# Changes to a minibinder against ArsD

The target is the arsenical resistance operon trans-acting repressor ArsD, from Verrucomicrobiota.

Target sequence: MKTIQVYDPAMCCSTGICGTNVDPDLVNFAAMLSQLSGQGVKVERQNLGQQPMAFAQNPAVKDALQKEGTAVLPLIFLDGEIYMKGRYPNHDERPAFFRAALGIKEEAAS

Starting binder sequence: SLRRMERAAEREMERILREALATGLSRRARDEARDTFNLFLLILRAPVKAGNPNVRDMIENNVRQFRELIQMIVKADQ

Predicted complex (target, then binder):
Amino acid sequence: MKTIQVYDPAMCCSTGICGTNVDPDLVNFAAMLSQLSGQGVKVERQNLGQQPMAFAQNPAVKDALQKEGTAVLPLIFLDGEIYMKGRYPNHDERPAFFRAALGIKEEAAS
Amino acid sequence: SLRRMERAAEREMERILREALATGLSRRARDEARDTFNLFLLILRAPVKAGNPNVRDMIENNVRQFRELIQMIVKADQ
């Protein structure tokens, strides 16, 4: 079972929908995570504004923050390894992330 | 103002650190407490858009969770 951990920057909600303000990359990422969770992927999200202790207690997150500051957020982990930092996956990046989260390996052409 | 709230939070976090150090922490625990303080200052000063209605709650929550983590460091050192 794959595990996704997301350490989000300070924002008013983790879904990217705060009243009428919509960030498409946040909305699409949240939708993708919901779909992955429905397929058995464990998804955990932490928000810097609500859970700063969780950031301090994860050694990899703490180290990244100390070295790069809060610009390193979001930090996205797949199975305990950093997958992406500083941004959410865009339209071109989400399909590969989705496949990796399901354990679908990219097969080299033979 | 945001700056005034941030300065008040910094002063409170300084108080919490000072009280923890006064308990006679080991060098390892003192280093951890100071490292935690610096990390929470970085978090406190993170860019937040002006007018965000949750800023006060975020600042208060930052100080509260800093205090809790410092208390854990002190307890673990005993």

Every structure and every effect on binding described here is a computed prediction, not a measurement.

## Trial 1: D35Y+F40I+N54I+Q65E

In the starting design, the first incumbent, binder Asp35 forms a salt bridge with target Lys62 and a hydrogen bond to target Gln66. Binder Phe40 rests on target Pro52 and Ala56, and binder Asn54 grazes target Cys12. Binder Gln65 lies against target Pro52 and Met53 and hydrogen-bonds to the target backbone at Gln50 and Met53.

With these changes, the binder's predicted hold on the target loosens greatly. The variant cannot be placed reliably. Losing the salt bridge may contribute, but no change is tested separately.

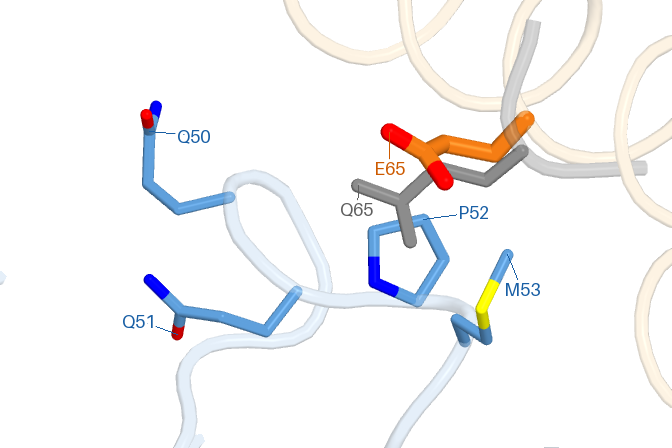
Q65E beside target Gln50, Gln51, Pro52 and Met53, with the old side chain gray, the new one orange and target residues blue. The close-ups each come from a single predicted structure, whose polar contacts are dashed; the text goes by what most predictions agree on, which may be fewer bonds.

## Trial 2: L42T+N54M+Q65L+M72L

Binder Leu42, in helix 2, contacts target Leu65 and Gly69, while binder Gln65, in helix 3, bonds to the target backbone. Binder Asn54 only brushes target Cys12, as binder Met72 does target Met53 and Gln57.

Predicted binding after these changes: sharply reduced. No dependable bound arrangement emerges. Threonine offers less nonpolar surface at position 42, and a leucine side chain at 65 cannot form hydrogen bonds, so either could contribute.

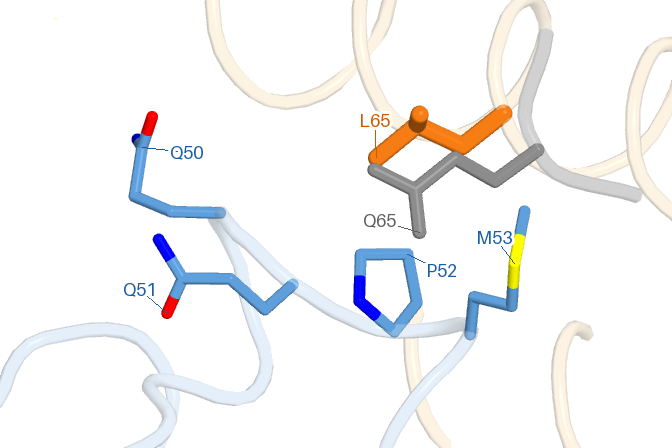
Q65L with the target stretch from Gln50 to Met53.

## Trial 3: L42Y

Only binder Leu42 changes, exchanging the aliphatic side chain that meets target Leu65 and Gly69 for an aromatic one.

The L42Y variant is predicted to be far less able to bind the target. Its position on the target is uncertain. The long, rigid tyrosine may fit poorly so near the target backbone at Gly69.

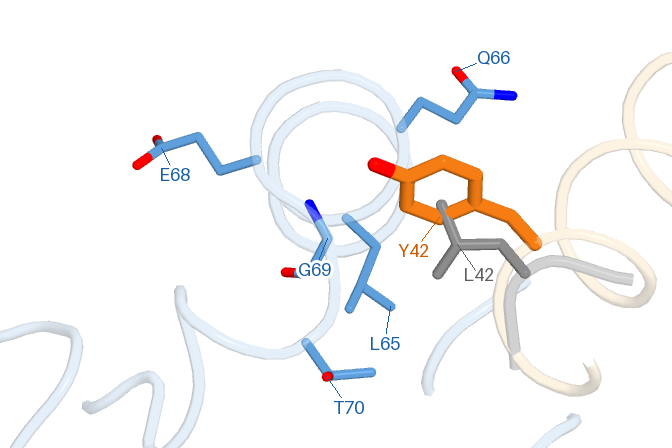
L42Y among target Leu65, Gln66, Glu68, Gly69 and Thr70.

## Trial 4: F40L+A46V+L69F+M72L

Binder Phe40 covers target Pro52 and Ala56, and binder Ala46 meets target Thr70. Binder Leu69 and Met72 lightly touch target Met53 and Gln57, with Leu69 also near target Ala56.

Of the incumbent and this variant, the better predicted binder is the incumbent, by a wide margin. The variant yields no trustworthy contacts. All the replacements are nonpolar, which suggests that shape matters as well as hydrophobicity, though the responsible change is unknown.

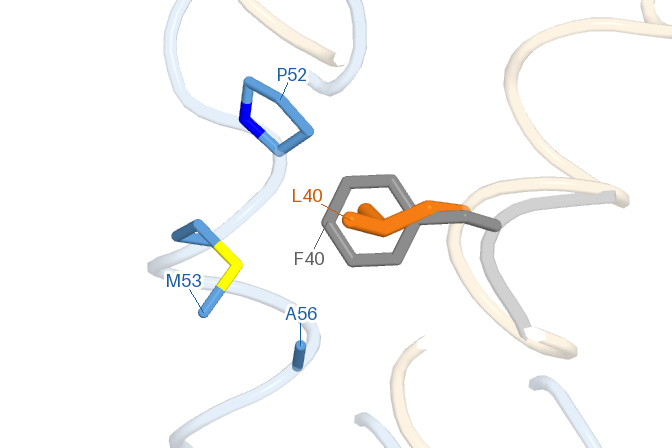
F40L next to target Pro52, Met53 and Ala56.

## Trial 5: R34I+A50E+N52L+Q65E

Binder Arg34 and Ala50, in helix 2, and Asn52, in the following loop, make no consistent target contact. Binder Gln65 bonds to the backbone of target Gln50 and Met53.

The predicted effect on binding goes down as favorable, and this variant becomes the incumbent. Binder Leu52 now lies against target Ala10 and Met11, while binder Ile34 and Glu50 remain uninvolved. Binder Glu65 keeps the packing on target Pro52 and Met53 and the Met53 backbone bond. The bond to target Gln50 disappears, as does binder Asn61's bond to the target Gly49 backbone. The new hydrophobic patch plausibly explains the gain, but N52L is not tested alone.

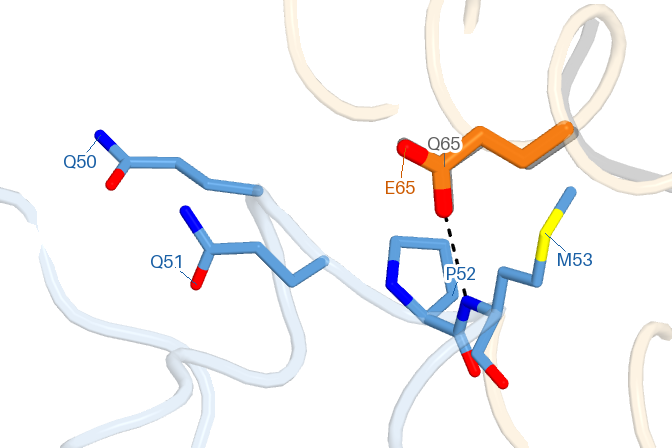
Q65E alongside target Gln50, Gln51, Pro52 and Met53.

## Trial 6: D35I

Binder Asp35, in helix 2, pairs its negative charge with target Lys62 and hydrogen-bonds to target Gln66.

When D35I is introduced into the incumbent, predicted binding declines steeply. Ile35 only skims those target residues. Isoleucine can neither balance the lysine's charge nor accept a side-chain hydrogen bond, so this polar anchor appears important.

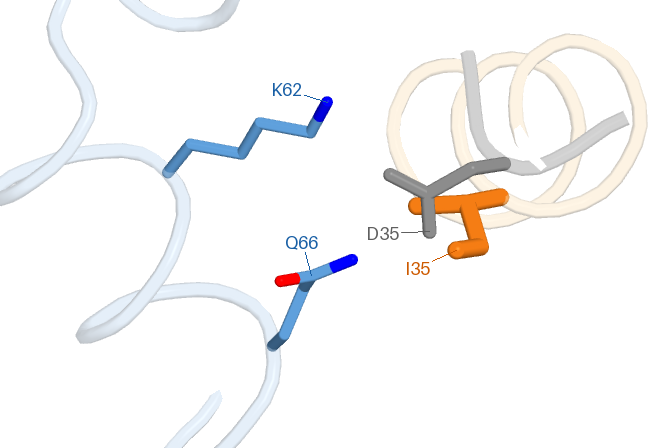
D35I opposite target Lys62 and Gln66.

## Trial 7: L39A

Binder Leu39, a helical turn beyond Asp35, nestles among target Ala56, Lys62 and Leu65.

With L39A, the binder's modelled hold on the target loosens greatly. No reliable complex results. Alanine probably leaves a gap where leucine fills the space between the target's nonpolar side chains and the hydrocarbon stem of its lysine.

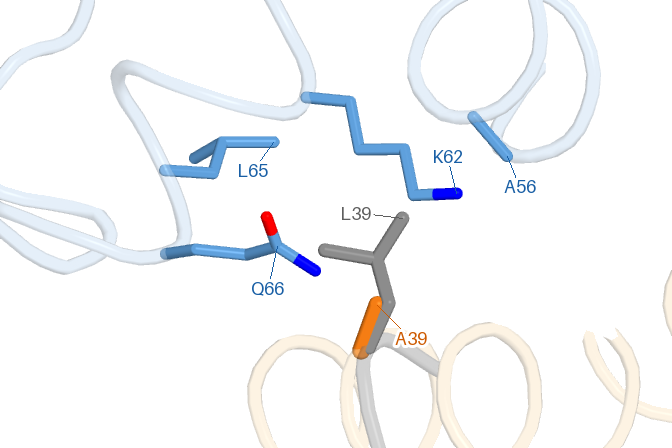
L39A laid onto the earlier design's pose, with target Ala56, Lys62, Leu65 and Gln66.

## Trial 8: D35Y+I43M+M58Q+N61L

Binder Asp35 engages target Lys62 and Gln66, and binder Ile43 contacts target Leu48 and Pro52. In binder helix 3, Met58 rests on target Gly49 and Asn61 bonds to the target Gln50 backbone.

Computed binding after these changes: much reduced. Binder Tyr35 touches the same partners without the polar bonds, and binder Met43 additionally reaches target Phe55. Binder Gln58 stays on target Gly49, while binder Leu61 trades the hydrogen bond for packing against target Gln50 and Pro52. The binder shifts, its Phe40 leaving target Pro52 and its Glu68 leaving target Met53. The added packing seemingly cannot repay the lost polar bonds and the displacement.

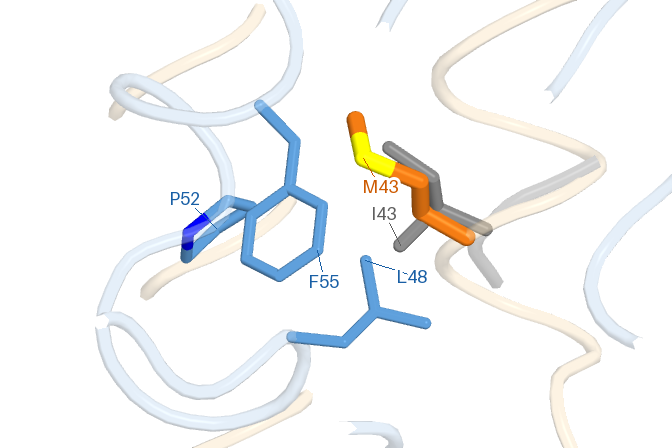
I43M near target Leu48, Pro52 and Phe55.

## Trial 9: L39E+I43L+K49M+N62D

Binder Leu39 sits against target Ala56, Lys62 and Leu65, and binder Ile43 against target Leu48 and Pro52. Binder Lys49 has no lasting target contact, and binder Asn62 just reaches target Pro52.

This variant is expected to be far less able to bind the target. It has no well-defined placement. Burying a charge at position 39 is a likely cost, although the other changes may share responsibility.

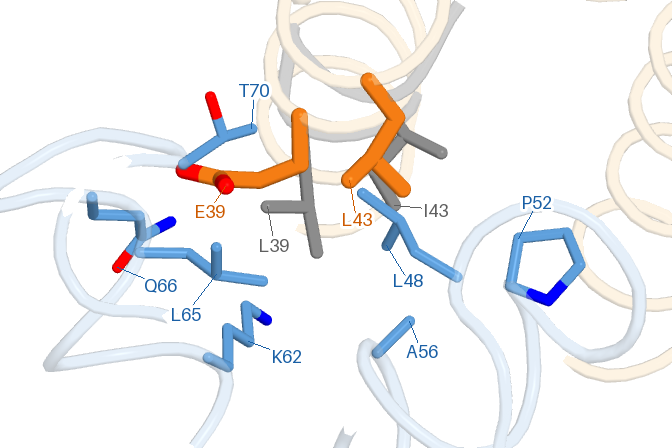
L39E+I43L laid onto the earlier design's pose, with target residues including Leu48, Pro52, Ala56, Lys62 and Leu65.

## Trial 10: L42F+K49Q+E65R+E68H

Binder Leu42 touches target Leu65 and Gly69, while binder Lys49 has no regular partner on the target. Binder Glu65 and Glu68 both contact target Met53, and Glu65 also bonds to its backbone and touches target Pro52.

Of the two designs, the incumbent is by far the better predicted binder. The variant's contacts cannot be assigned. Phenylalanine at 42 may fit as poorly as tyrosine seems to, and arginine at 65 cannot accept a hydrogen bond as glutamate can.

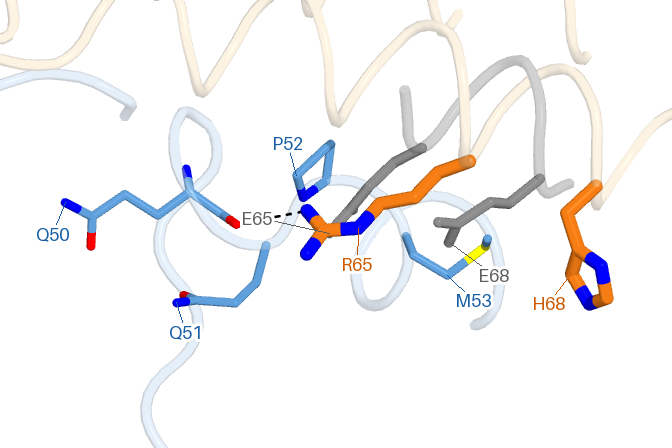
E65R+E68H beside target Gln50, Gln51, Pro52 and Met53.

## Trial 11: D35E+A46S+L52Y+N54Y

Binder Asp35 bonds to target Lys62 and Gln66, and binder Ala46 meets target Thr70. In the binder loop, Leu52 covers target Ala10 and Met11, and Asn54 grazes target Cys12 and Gln50.

The computed effect on binding goes down as unfavorable. Binder Glu35 preserves the polar bonds, and binder Ser46 still meets target Thr70. Binder Tyr52 leaves target Ala10, lies against target Met11 and Cys12, and hydrogen-bonds to target Gln50. Binder Tyr54 makes no steady contact, while binder Lys49 picks up target Met11. These contacts do not readily explain the decline.

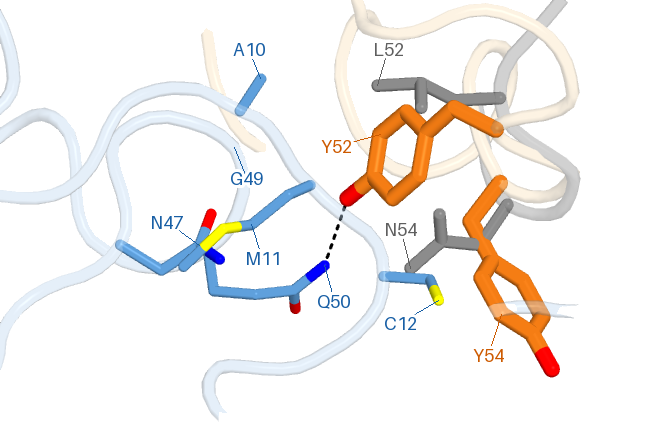
L52Y+N54Y with target Ala10, Met11, Cys12, Asn47, Gly49 and Gln50.

## Trial 12: L39D

Aspartate replaces binder Leu39, which contacts target Ala56, Lys62 and Leu65.

When L39D enters the incumbent, predicted binding falls sharply. No credible docking is found. Despite the nearby target lysine, this site seems to need nonpolar bulk, a reading that also fits the alanine and glutamate variants.

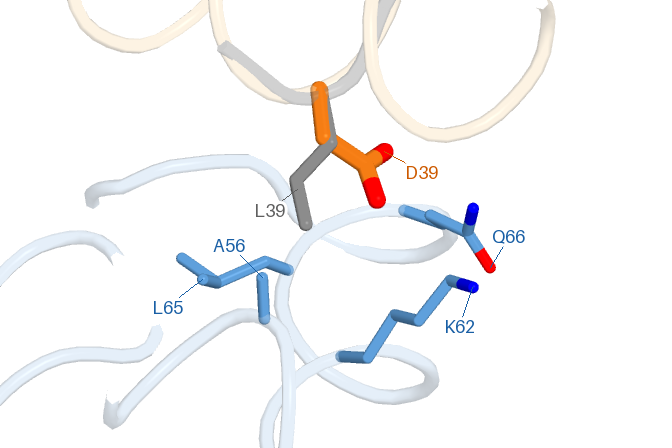
L39D laid onto the earlier design's pose, beside target Ala56, Lys62, Leu65 and Gln66.

## Trial 13: D35L+I43F+A46Y+E68Y

Binder Asp35 bonds to target Lys62 and Gln66, and binder Ile43 rests on target Leu48 and Pro52. Binder Ala46 and Glu68 touch target Thr70 and Met53, respectively.

With these changes, the binder's predicted hold loosens greatly. Binder Phe43 adds target Phe55 and Leu65, binder Tyr46 adds target Pro9 and Ala10, and binder Tyr68 stays on target Met53. Binder Leu35 keeps its neighbors but loses the polar bonds. Elsewhere in the binder, Leu39 loses target Ala56, Leu52 loses target Met11, and Leu42 exchanges target Leu65 for Thr70. The missing salt bridge could account for the drop, and the large rings may also disturb existing packing.

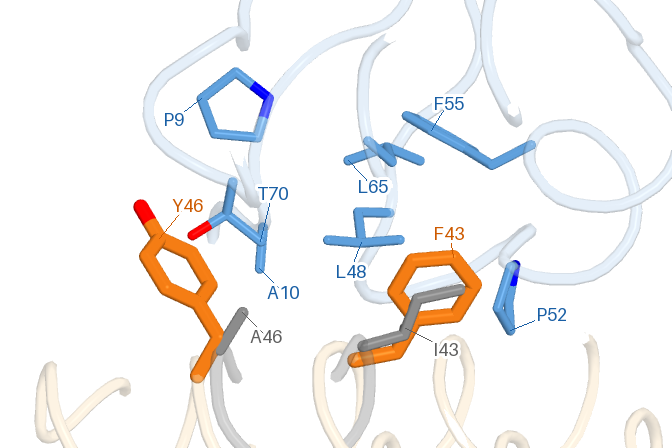
I43F+A46Y among target Pro9, Ala10, Leu48, Pro52, Phe55, Leu65 and Thr70.

## Trial 14: P47F

Binder Pro47 sits late in helix 2 and touches target Ala10.

Predicted binding after P47F: improved, making this variant the incumbent. Binder Phe47 keeps target Ala10 and extends to target Leu48 and Gly49, although binder Leu42 loses target Leu65 and binder Ile43 loses target Pro52. The ring probably helps by covering target loop surface beyond proline's reach. Removing a proline may also steady the helix.

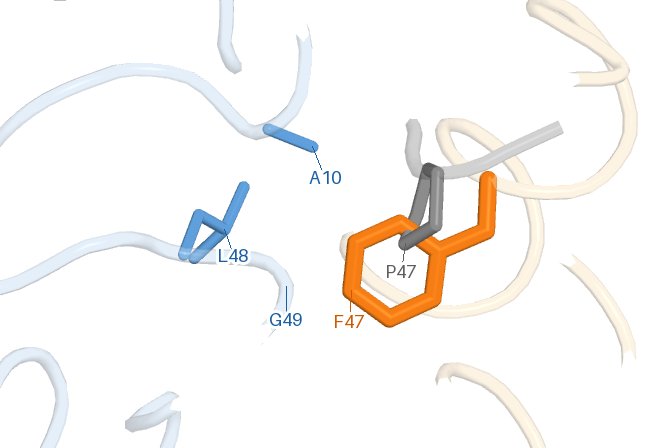
P47F next to target Ala10, Leu48 and Gly49.

## Trial 15: L42P

In the incumbent, binder Leu42 rests against target Gly69 from within helix 2.

The L42P variant is predicted to be much less able to bind the target. Binder Pro42 has no sustained contact, and binder Ala46 loses target Thr70. Proline lacks both leucine's reach and the backbone hydrogen that a helix uses for bonding, so it may distort the next turn too.

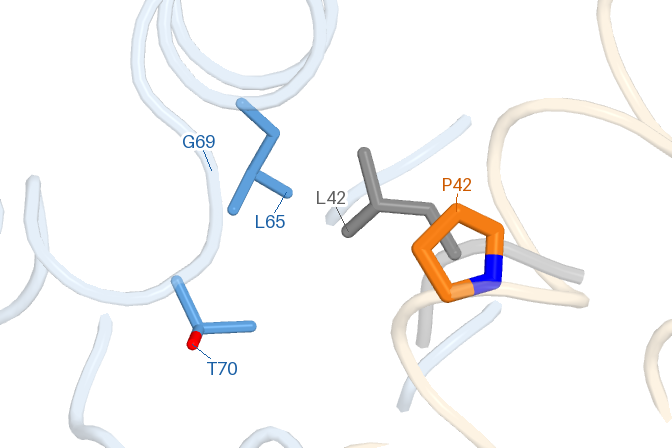
L42P with target Leu65, Gly69 and Thr70.

## Trial 16: E65Q

Binder Glu65 lies on target Pro52 and Met53 and bonds to the Met53 backbone. The change restores the starting glutamine.

Of the incumbent and the E65Q variant, neither is clearly the better predicted binder, so Glu65 stays. Binder Gln65 regains the backbone bond to target Gln50 and adds packing on target Gln51, and binder Asn61 again bonds to the target Gly49 backbone. These additions bring no evident benefit, perhaps because they replace bonds to water. This suggests that Q65E is not the source of the gain in trial 5.

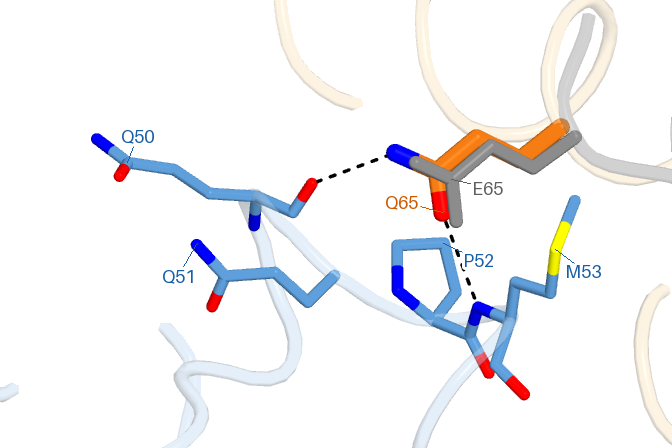
E65Q beside target Gln50, Gln51, Pro52 and Met53.

## The final design

The best design overall comes from trial 14 and carries R34I+P47F+A50E+N52L+Q65E. It is predicted to bind far better than the start, with a confidently modelled interface.

Final binder sequence: SLRRMERAAEREMERILREALATGLSRRARDEAIDTFNLFLLILRAFVKEGLPNVRDMIENNVREFRELIQMIVKADQ

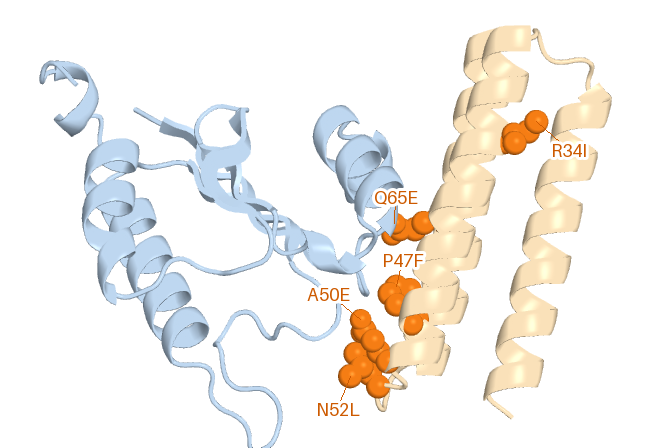
The whole final complex, with the target pale blue, the binder pale orange and side chains that differ from the start as orange spheres.

## What this target wants from a binder

The predictions favor a nonpolar face on binder helix 2 with an acidic anchor at one end. Binder Asp35 supplies that anchor against target Lys62 and Gln66. Single changes also support leucine at binder position 39, among target Ala56, Lys62 and Leu65, leucine at 42 against target Gly69, and phenylalanine at 47 across target Ala10, Leu48 and Gly49.

Binder Phe40, Ile43 and Ala46 complete this face, and binder Leu52 extends it to target Ala10 and Met11, though these positions are varied only alongside others. On binder helix 3, Met58 covers target Gly49, Asn61 and Glu65 bond to the target backbone, and Glu68, Leu69 and Met72 gather around target Met53. Glutamate and glutamine serve about equally at binder position 65.

The predictions disfavor losing the acid at binder position 35, a small or acidic residue at 39, and an aromatic residue or proline at 42. They also disfavor designs that gain packing while giving up the salt bridge, so extra contacts alone are a poor guide to a better binder.